The target is a PadR family transcriptional regulator from Halomonas.

Target sequence: MEHKELLSGLIRLHVLHHAVEHEIYGQWMIDELANHGYRLSPGTLYPMLHGMERKGYLVSREERQGSRRRKYYRATDKGREGLAIAKKQLREFTGEAMTEDTCRGEKQ

Starting binder sequence: NNLTEEEAREFMLQMYILASLLVDDKKKAKKAIRKIDEVGEEAPPIDEESAEKARKEFLRIIREAMQ

Modelled complex:
Amino acid sequence: MEHKELLSGLIRLHVLHHAVEHEIYGQWMIDELANHGYRLSPGTLYPMLHGMERKGYLVSREERQGSRRRKYYRATDKGREGLAIAKKQLREFTGEAMTEDTCRGEKQ
Amino acid sequence: NNLTEEEAREFMLQMYILASLLVDDKKKAKKAIRKIDEVGEEAPPIDEESAEKARKEFLRIIREAMQ
């Protein structure tokens, strides 16, 4: 339960990680996660993408593909900044753990 | 406190995402991810104790790759 909230946050960062590099779409992201051994349901992912767009982290465009419409997302400036902040915080945590291990010389 | 198969996959996914986010060099990131896969295959995180040991080892692999 609590770890699912952490995973949801990491998946959102992973979405931004790709969306700053290129346009993405829902099935693309499902396939990408499956390559890492995780099956994320469309019922979880699509609301996440919509929410990220609503909050201003992503922006989308639609493209017609036959009888279907596909939304393509890319990161906004807010999304790029949010990702950079999160990366900085994660790097600081990693550095703190390394410094603590080095000072005490303990490995468990 | 055993982990389900889904929980173990979620744990491994977390480590993959961290490696891809924190390691700027794509070649080093891919190498670190491969090492994490190998460790996870040899010592699967099947309970809280093994998951904690794996987490520490995976973070060390990522830290080295960031240098």
């Amino acid at each position: 339960m609590e770890h699912k909230e952490l995973l949801s946050g990491l998946i959102r960062l992973h979405v931004l990680h790709h969306a700053v590099e290129h346009e993405i779409y829902g099935q693309w992201m499902i396939d990408e996660l499956a390559n890492h051994g995780y099956r994320l349901s469309p019922g979880t992912l699509y609301p996440m993408l919509h929410g990220m767009e609503r909050k201003g982290y992503l922006v989308s465009r639609e493209e017609r593909q036959g009888s279907r419409r596909r939304k393509y997302y890319r990161a906004t400036d807010k999304g790029r900044e949010g990702l950079a902040i999160a990366k900085k915080q994660l790097r600081e945590f990693t550095g703190e753990a390394m410094t603590e291990d080095t000072c005490r010389g303990e490995k468990q | 406190n055993n982990l389900t198969e889904e929980e173990a996959r979620e744990f491994m996914l977390q480590m993959y995402i961290l490696a891809s986010l924190l390691v700027d060099d794509k070649k080093k990131a891919k190498k670190a991810i491969r090492k994490i896969d190998e460790v996870g295959e040899e010592a699967p995180p099947i309970d809280e104790e093994s998951a904690e040991k794996a987490r520490k080892e995976f973070l060390r692999i990522i830290r080295e790759a960031m240098q």

All structures and binding outcomes here are computed rather than measured.

## Variant 1

Probably, mutating the binder's Glu7 to Ile, Glu10 to Thr, Leu13 to Ile and Arg60 to Leu leaves it binding about as tightly. Ile13 adds the target's Leu33 and His36 to its neighbours, and Leu60 reaches target Met98, while Thr10 trades target Leu7 for His3. Extra contacts bring no clear gain, so the starting binder remains the template, the design that receives the next mutations.

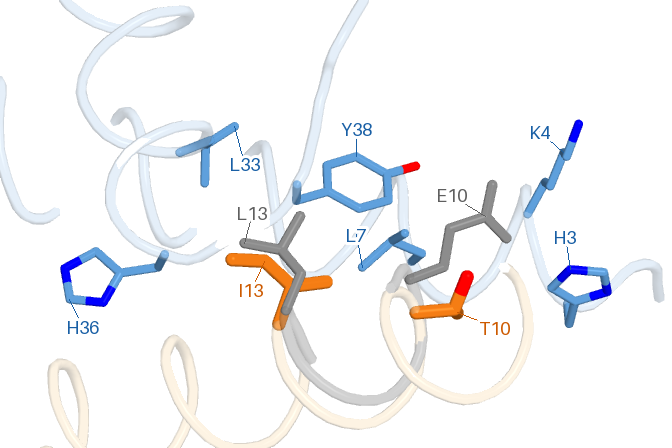
Leu13 to Ile and Glu10 to Thr (old side chains gray, new orange), with target His3, Leu7 and Tyr38 in blue. Throughout, dashed lines are the polar contacts of just the one model drawn; only those that persist from model to model count as bonds in the text.

## Variant 2

When it comes to Gln14 to Lys, Asp24 to Pro and Pro45 to Ile, predicted binding stays roughly where it was. Lys14 keeps target Leu10 and adds Leu7, perhaps offsetting the lost salt bridge between Asp24 and target Arg91. The template is unchanged.

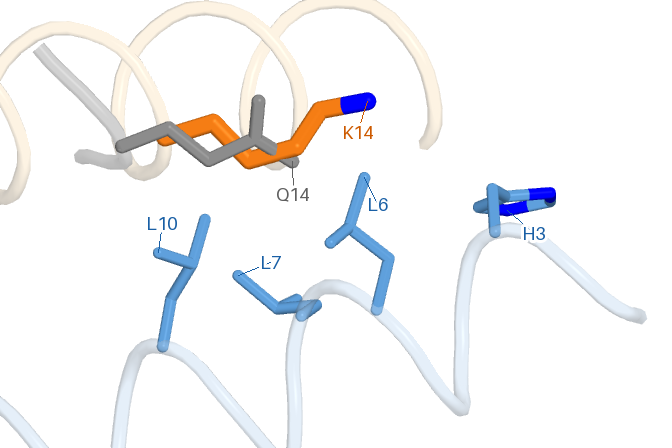
Gln14 to Lys, with target Leu7 and Leu10.

## Variant 3

With Ile17 to Phe, Leu18 to Thr and Arg63 to Val, interaction is predicted to be strongly disfavoured, and no reliable complex emerges. In the template, which stays, Ile17 nestles among target Leu10, Ile11 and His14, and Leu18 meets target Leu90. A bulky ring and a small polar side chain may suit these largely hydrophobic sites poorly.

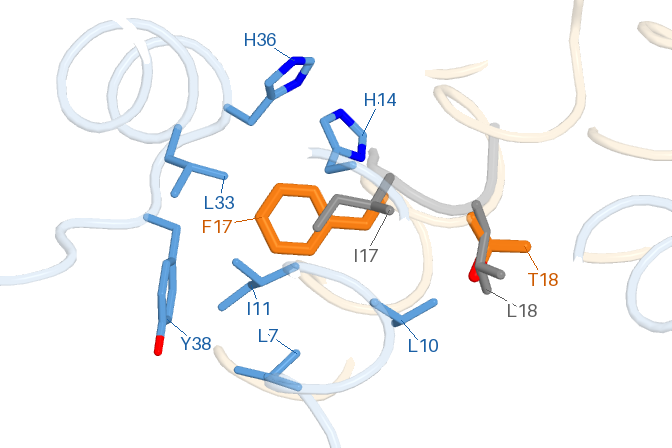
Ile17 to Phe and Leu18 to Thr, with target Leu10, Ile11 and His14.

## Variant 4

If Ser20 to Thr, Ile46 to Thr, Leu59 to Phe and Arg63 to Lys were made, binding would probably improve. Thr20, with its extra methyl, rests against target His14 and His17, which serine only grazes. Phe59 newly reaches target Thr94 and Met98, and Lys63 preserves contact with that methionine. The added packing plausibly helps, though no mutation is tested alone. This becomes the template.

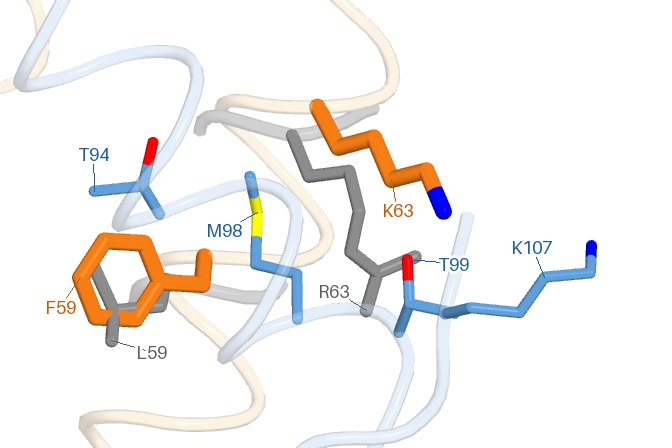
Arg63 to Lys and Leu59 to Phe, with target Thr94 and Met98.

## Variant 5

Probably, combining Glu10 to Leu, Leu13 to Ala and Ile17 to Thr leaves binding far weaker, with no dependable placement. Leucine cannot reproduce Glu10's salt bridge to target Lys4 or hydrogen bond to target His3, and the other mutations shrink hydrophobic interface residues. The template stays.

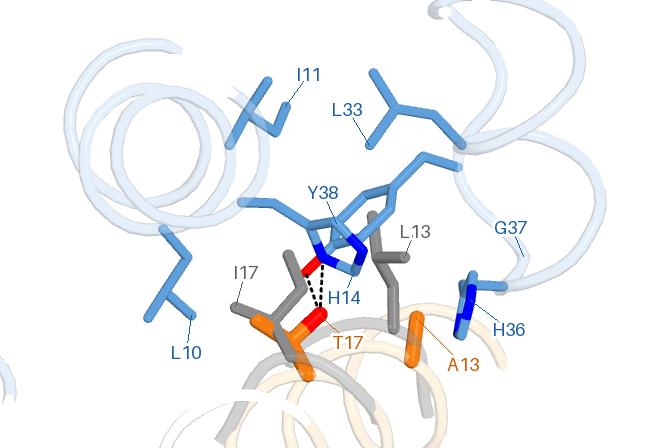
Ile17 to Thr and Leu13 to Ala, with target Leu10, Ile11 and Tyr38.

## Variant 6

As for Gln14 to Ile, Lys31 to Glu, Glu41 to Lys and Phe59 to Leu, predicted binding gets worse. Ile14 gains target Leu7, but Leu59 loses target Thr94 and Met98, suggesting that the ring's reach matters. The template is kept.

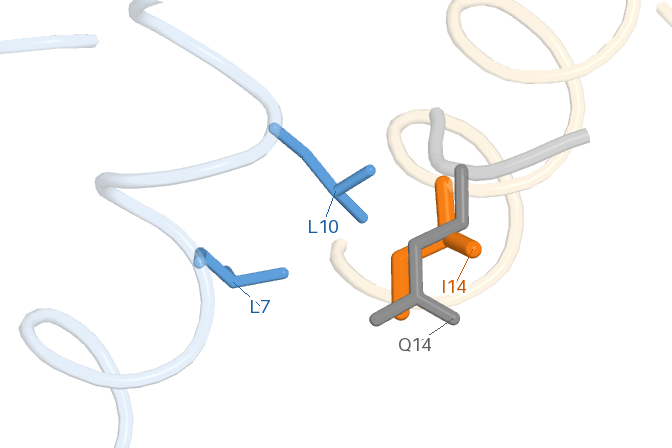
Gln14 to Ile, with target Leu7 and Leu10.

## Variant 7

With Ile17 to His, Leu21 to Trp, Lys56 to Arg and Lys63 to Tyr, interaction is expected to be heavily disfavoured, and the binder's position is uncertain. Tryptophan may be too large for Leu21's place beside target Leu13 and Leu90, and histidine may fit Ile17's site badly. Nothing carries forward.

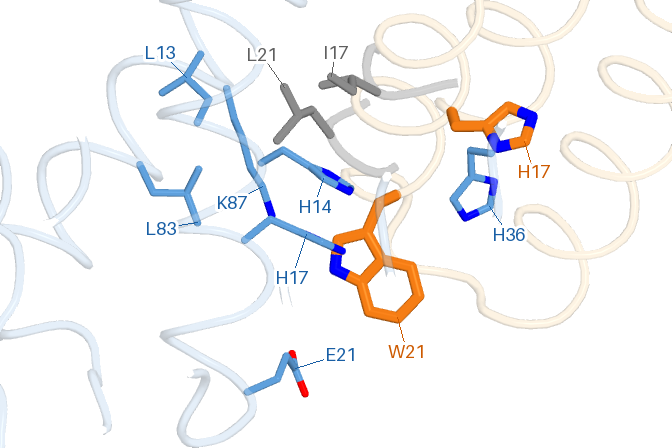
Leu21 to Trp and Ile17 to His laid onto the template's pose, with target Leu13, His14 and His17.

## Variant 8

If Leu13 to Asn, Tyr16 to Leu and Ile17 to Met were made, binding would probably be severely compromised. No trustworthy complex is found, but polar asparagine seems a poor partner for target Leu7 and Tyr38, and flexible methionine may not replace Ile17's branched shape. The template stands.

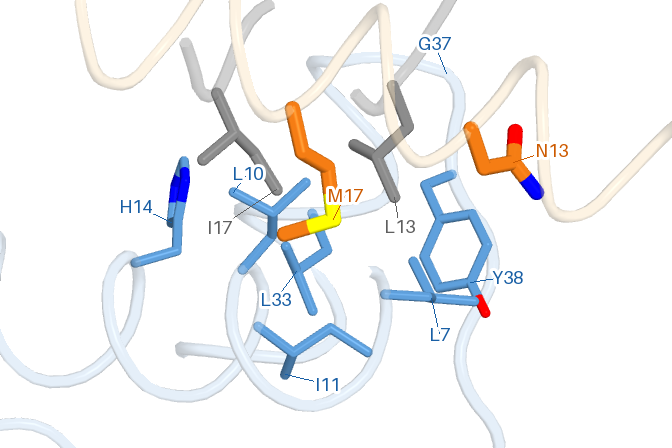
Ile17 to Met and Leu13 to Asn, with target Leu7, Ile11 and Tyr38.

## Variant 9

Probably, combining Glu10 to Tyr, Leu13 to Tyr and Leu21 to Ile leaves the binder holding far less tightly, without a clear docking position. Two rings may crowd the patch around target Leu7 and Tyr38, and the charge that pairs with target Lys4 disappears. The template is retained.

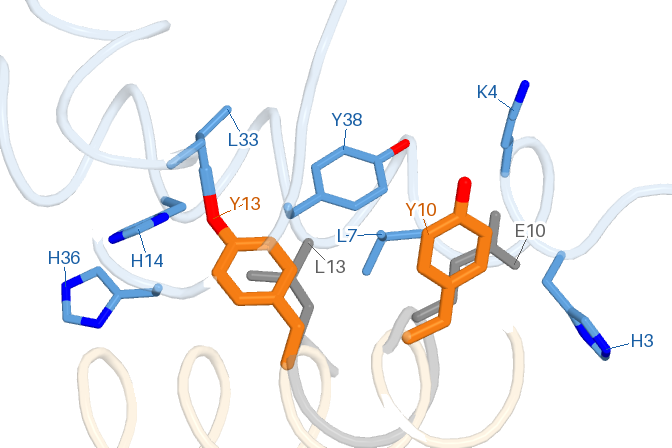
Leu13 to Tyr and Glu10 to Tyr, with target Lys4, Leu7 and Tyr38.

## Variant 10

When it comes to Met15 to Phe, Tyr16 to Lys and Lys31 to Glu, predicted binding gets better. Tyr16's hydrogen bonds to target Glu32 and His36 give way to one from Lys16 to the His36 backbone. The binder's Leu13 gains target Leu33, and its Leu21 shifts from target Leu90 to His17, so the helix may sit more comfortably. Phe15 and Glu31 make no lasting target contact. All three mutations enter the template.

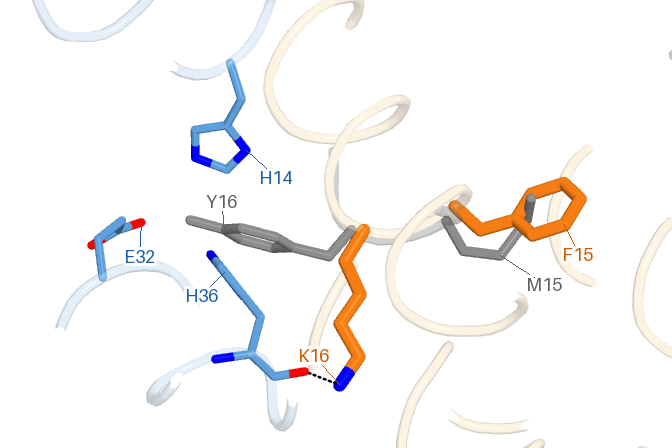
Tyr16 to Lys and Met15 to Phe, with target His14, Glu32 and His36.

## Variant 11

With Gln14 to Asn, Glu52 to Asp, Arg55 to Tyr and Met66 to Leu, interaction is predicted to be strongly disfavoured. Asn14 still meets target Leu10, but Leu66 loses target Arg91. The binder's Leu13 also loses target Ile11 and Leu33, and Lys16 stops resting against target His36. This widespread loosening may explain the drop. The template stays.

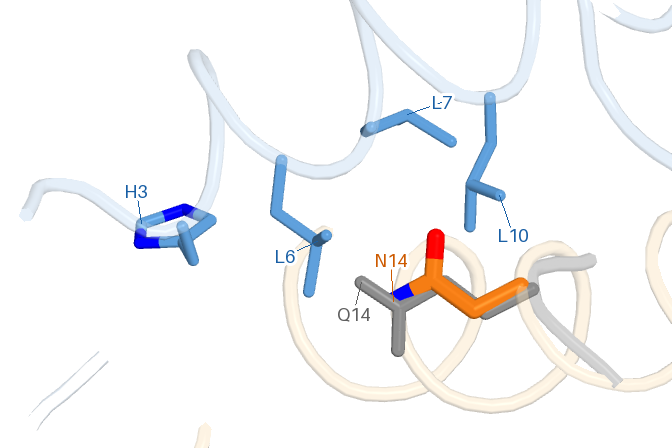
Gln14 to Asn, with target Leu7 and Leu10.

## Variant 12

If Arg9 to His, Leu13 to Ile and Gln14 to Arg were made, binding would probably be badly compromised, with no reliable arrangement to inspect. Ile13 is tolerated in variant 1, so the cause may be bulky Arg14 beside target Leu10, the mutation at position 9 or the changed background. The template is unchanged.

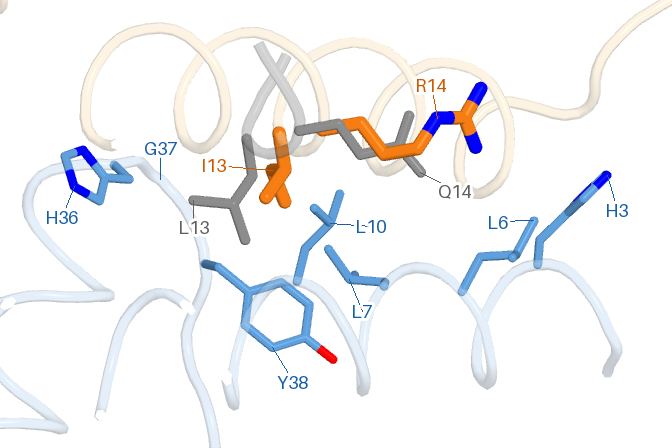
Leu13 to Ile and Gln14 to Arg, with target Leu7, Leu10 and Tyr38.

## Variant 13

Probably, combining Gln14 to Phe, Leu18 to Ala and Glu52 to Arg leaves binding much weaker, and the complex is poorly defined. Alanine likely cannot reach target Leu90 as Leu18 does, while Phe14 may crowd target Leu10. None of these is kept.

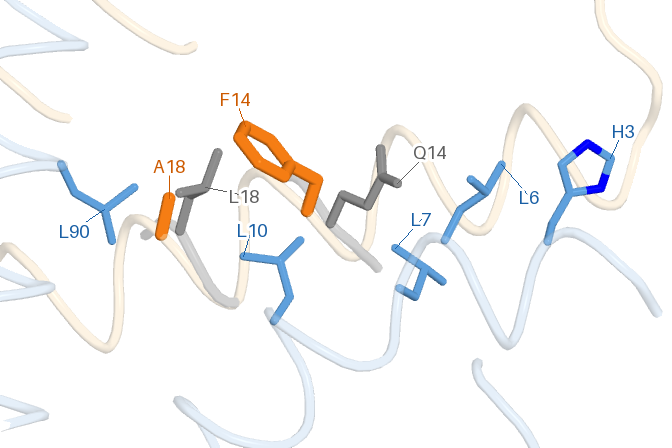
Gln14 to Phe and Leu18 to Ala, with target Leu10 and Leu90.

## Variant 14

As for Glu10 to Val, Ile33 to Tyr and Phe59 to Asn, predicted binding gets far worse, and the binder cannot be placed with confidence. Removing both the charge facing target Lys4 and the ring against target Thr94 and Met98 plausibly weakens separate footholds at once. The template stands.

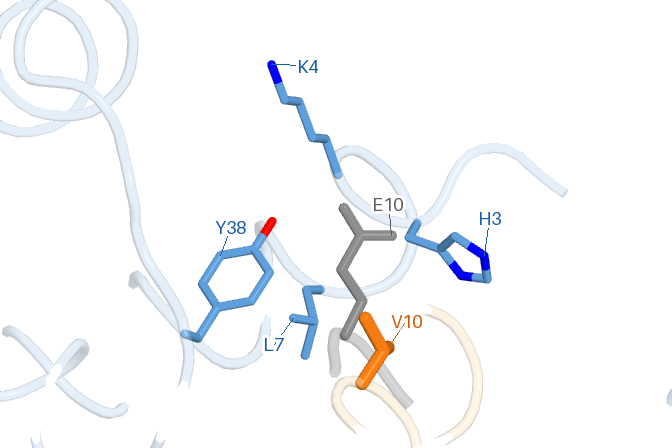
Glu10 to Val, with target Lys4, Leu7 and Tyr38.

## Variant 15

With Leu3 to Ile, Gln14 to Lys and Glu41 to Arg, interaction is predicted to be favoured. Lys14 lies against target Leu10 just as glutamine does, and neither other position steadily touches the target, so the contacts do not explain the gain. This becomes the template.

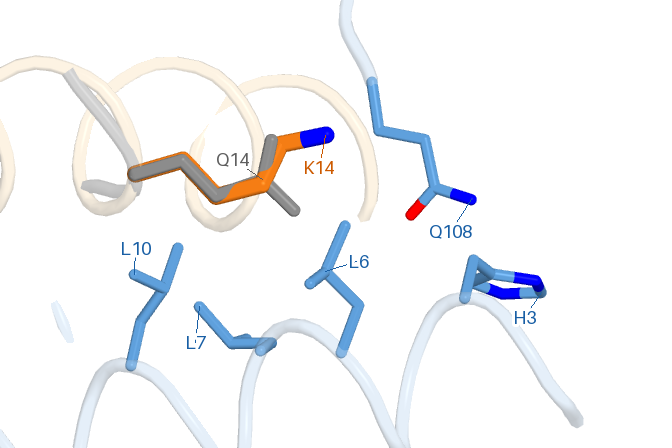
Gln14 to Lys, with target Leu7, Leu10 and Gln108.

## Variant 16

If Glu6 to Gln, Val39 to Ala and Glu42 to Lys were made, binding would probably be largely untouched. Gln6 gives up the salt bridge to target Lys4 and only brushes target Tyr38. The loss may be tolerable because Glu10 pairs with the same lysine in the template, which stays.

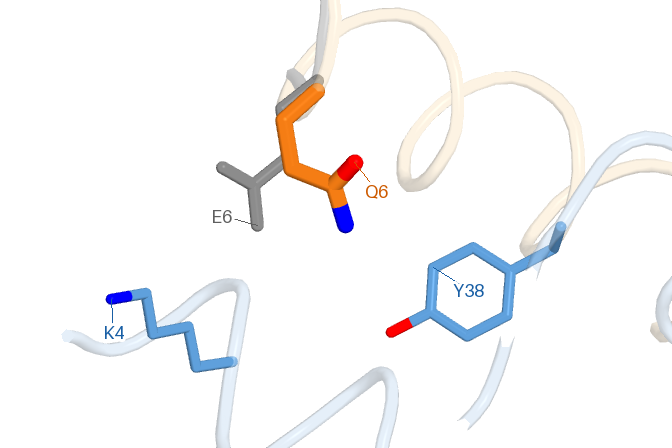
Glu6 to Gln, with target Lys4 and Tyr38.

## Variant 17

Probably, combining Glu6 to Gln, Leu22 to Ala and Val39 to Ala leaves binding about as tight. Glu6's salt bridge goes again, and Ala22 loses side-chain contact with target Leu90 and Arg91 while keeping a backbone hydrogen bond to Arg91. Perhaps in compensation, Leu21 gains target Lys87 and Leu90, and Phe59 gains target Phe93. The template is kept.

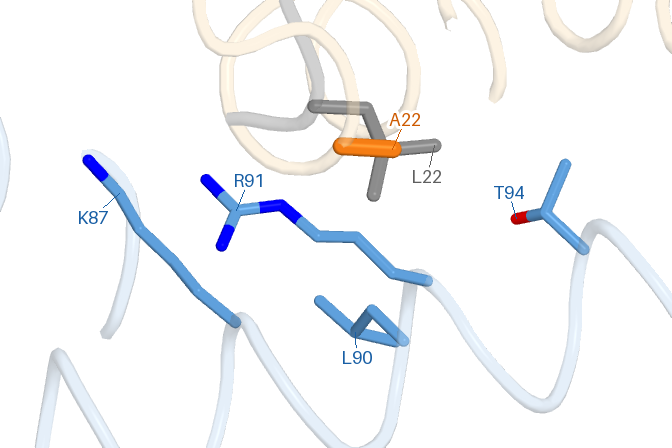
Leu22 to Ala, with target Lys87, Leu90 and Arg91.

## What the target wants

The best design is variant 15, predicted to bind far better than the start. It accumulates the mutations of variants 4, 10 and 15.

Final binder sequence: NNITEEEAREFMLKFKILATLLVDDKKKAKEAIRKIDEVGREAPPTDEESAEKARKEFFRIIKEAMQ

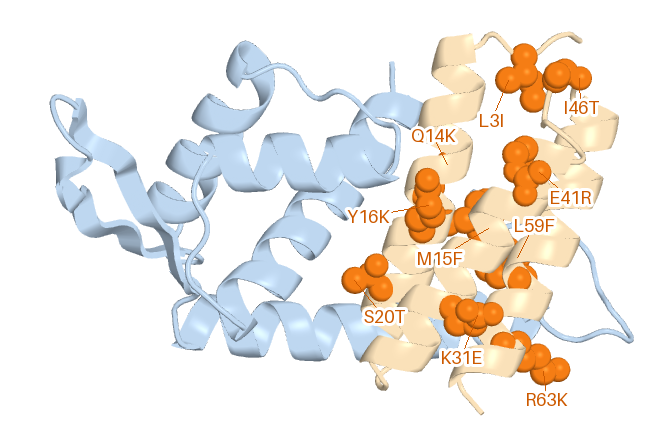
The final complex, with the target pale blue, the binder pale orange and side chains that differ from the start as orange spheres.

Because mutations come in groups, preferences at single positions are inferences. The predictions favour a hydrophobic stripe along the binder's first helix: Leu13 against target Leu7, Leu33 and Tyr38; Ile17 against target Leu10, Ile11 and His14; Leu18 against target Leu90; and Leu21 against target Leu13 and His17. Around it, they favour an acidic Glu10 facing target Lys4, slender lysines at 14 and 16, and a compact Thr20. On the third helix, they favour an aromatic Phe59 over target Thr94 and Met98, and a long Met66 reaching target Arg91.

The side chains of binder Glu6, Leu22 and Asp24 appear more dispensable. The predictions argue against replacing Ile17 or Leu21, shrinking Leu18, making position 13 tiny, polar or aromatic, or removing the ring at 59.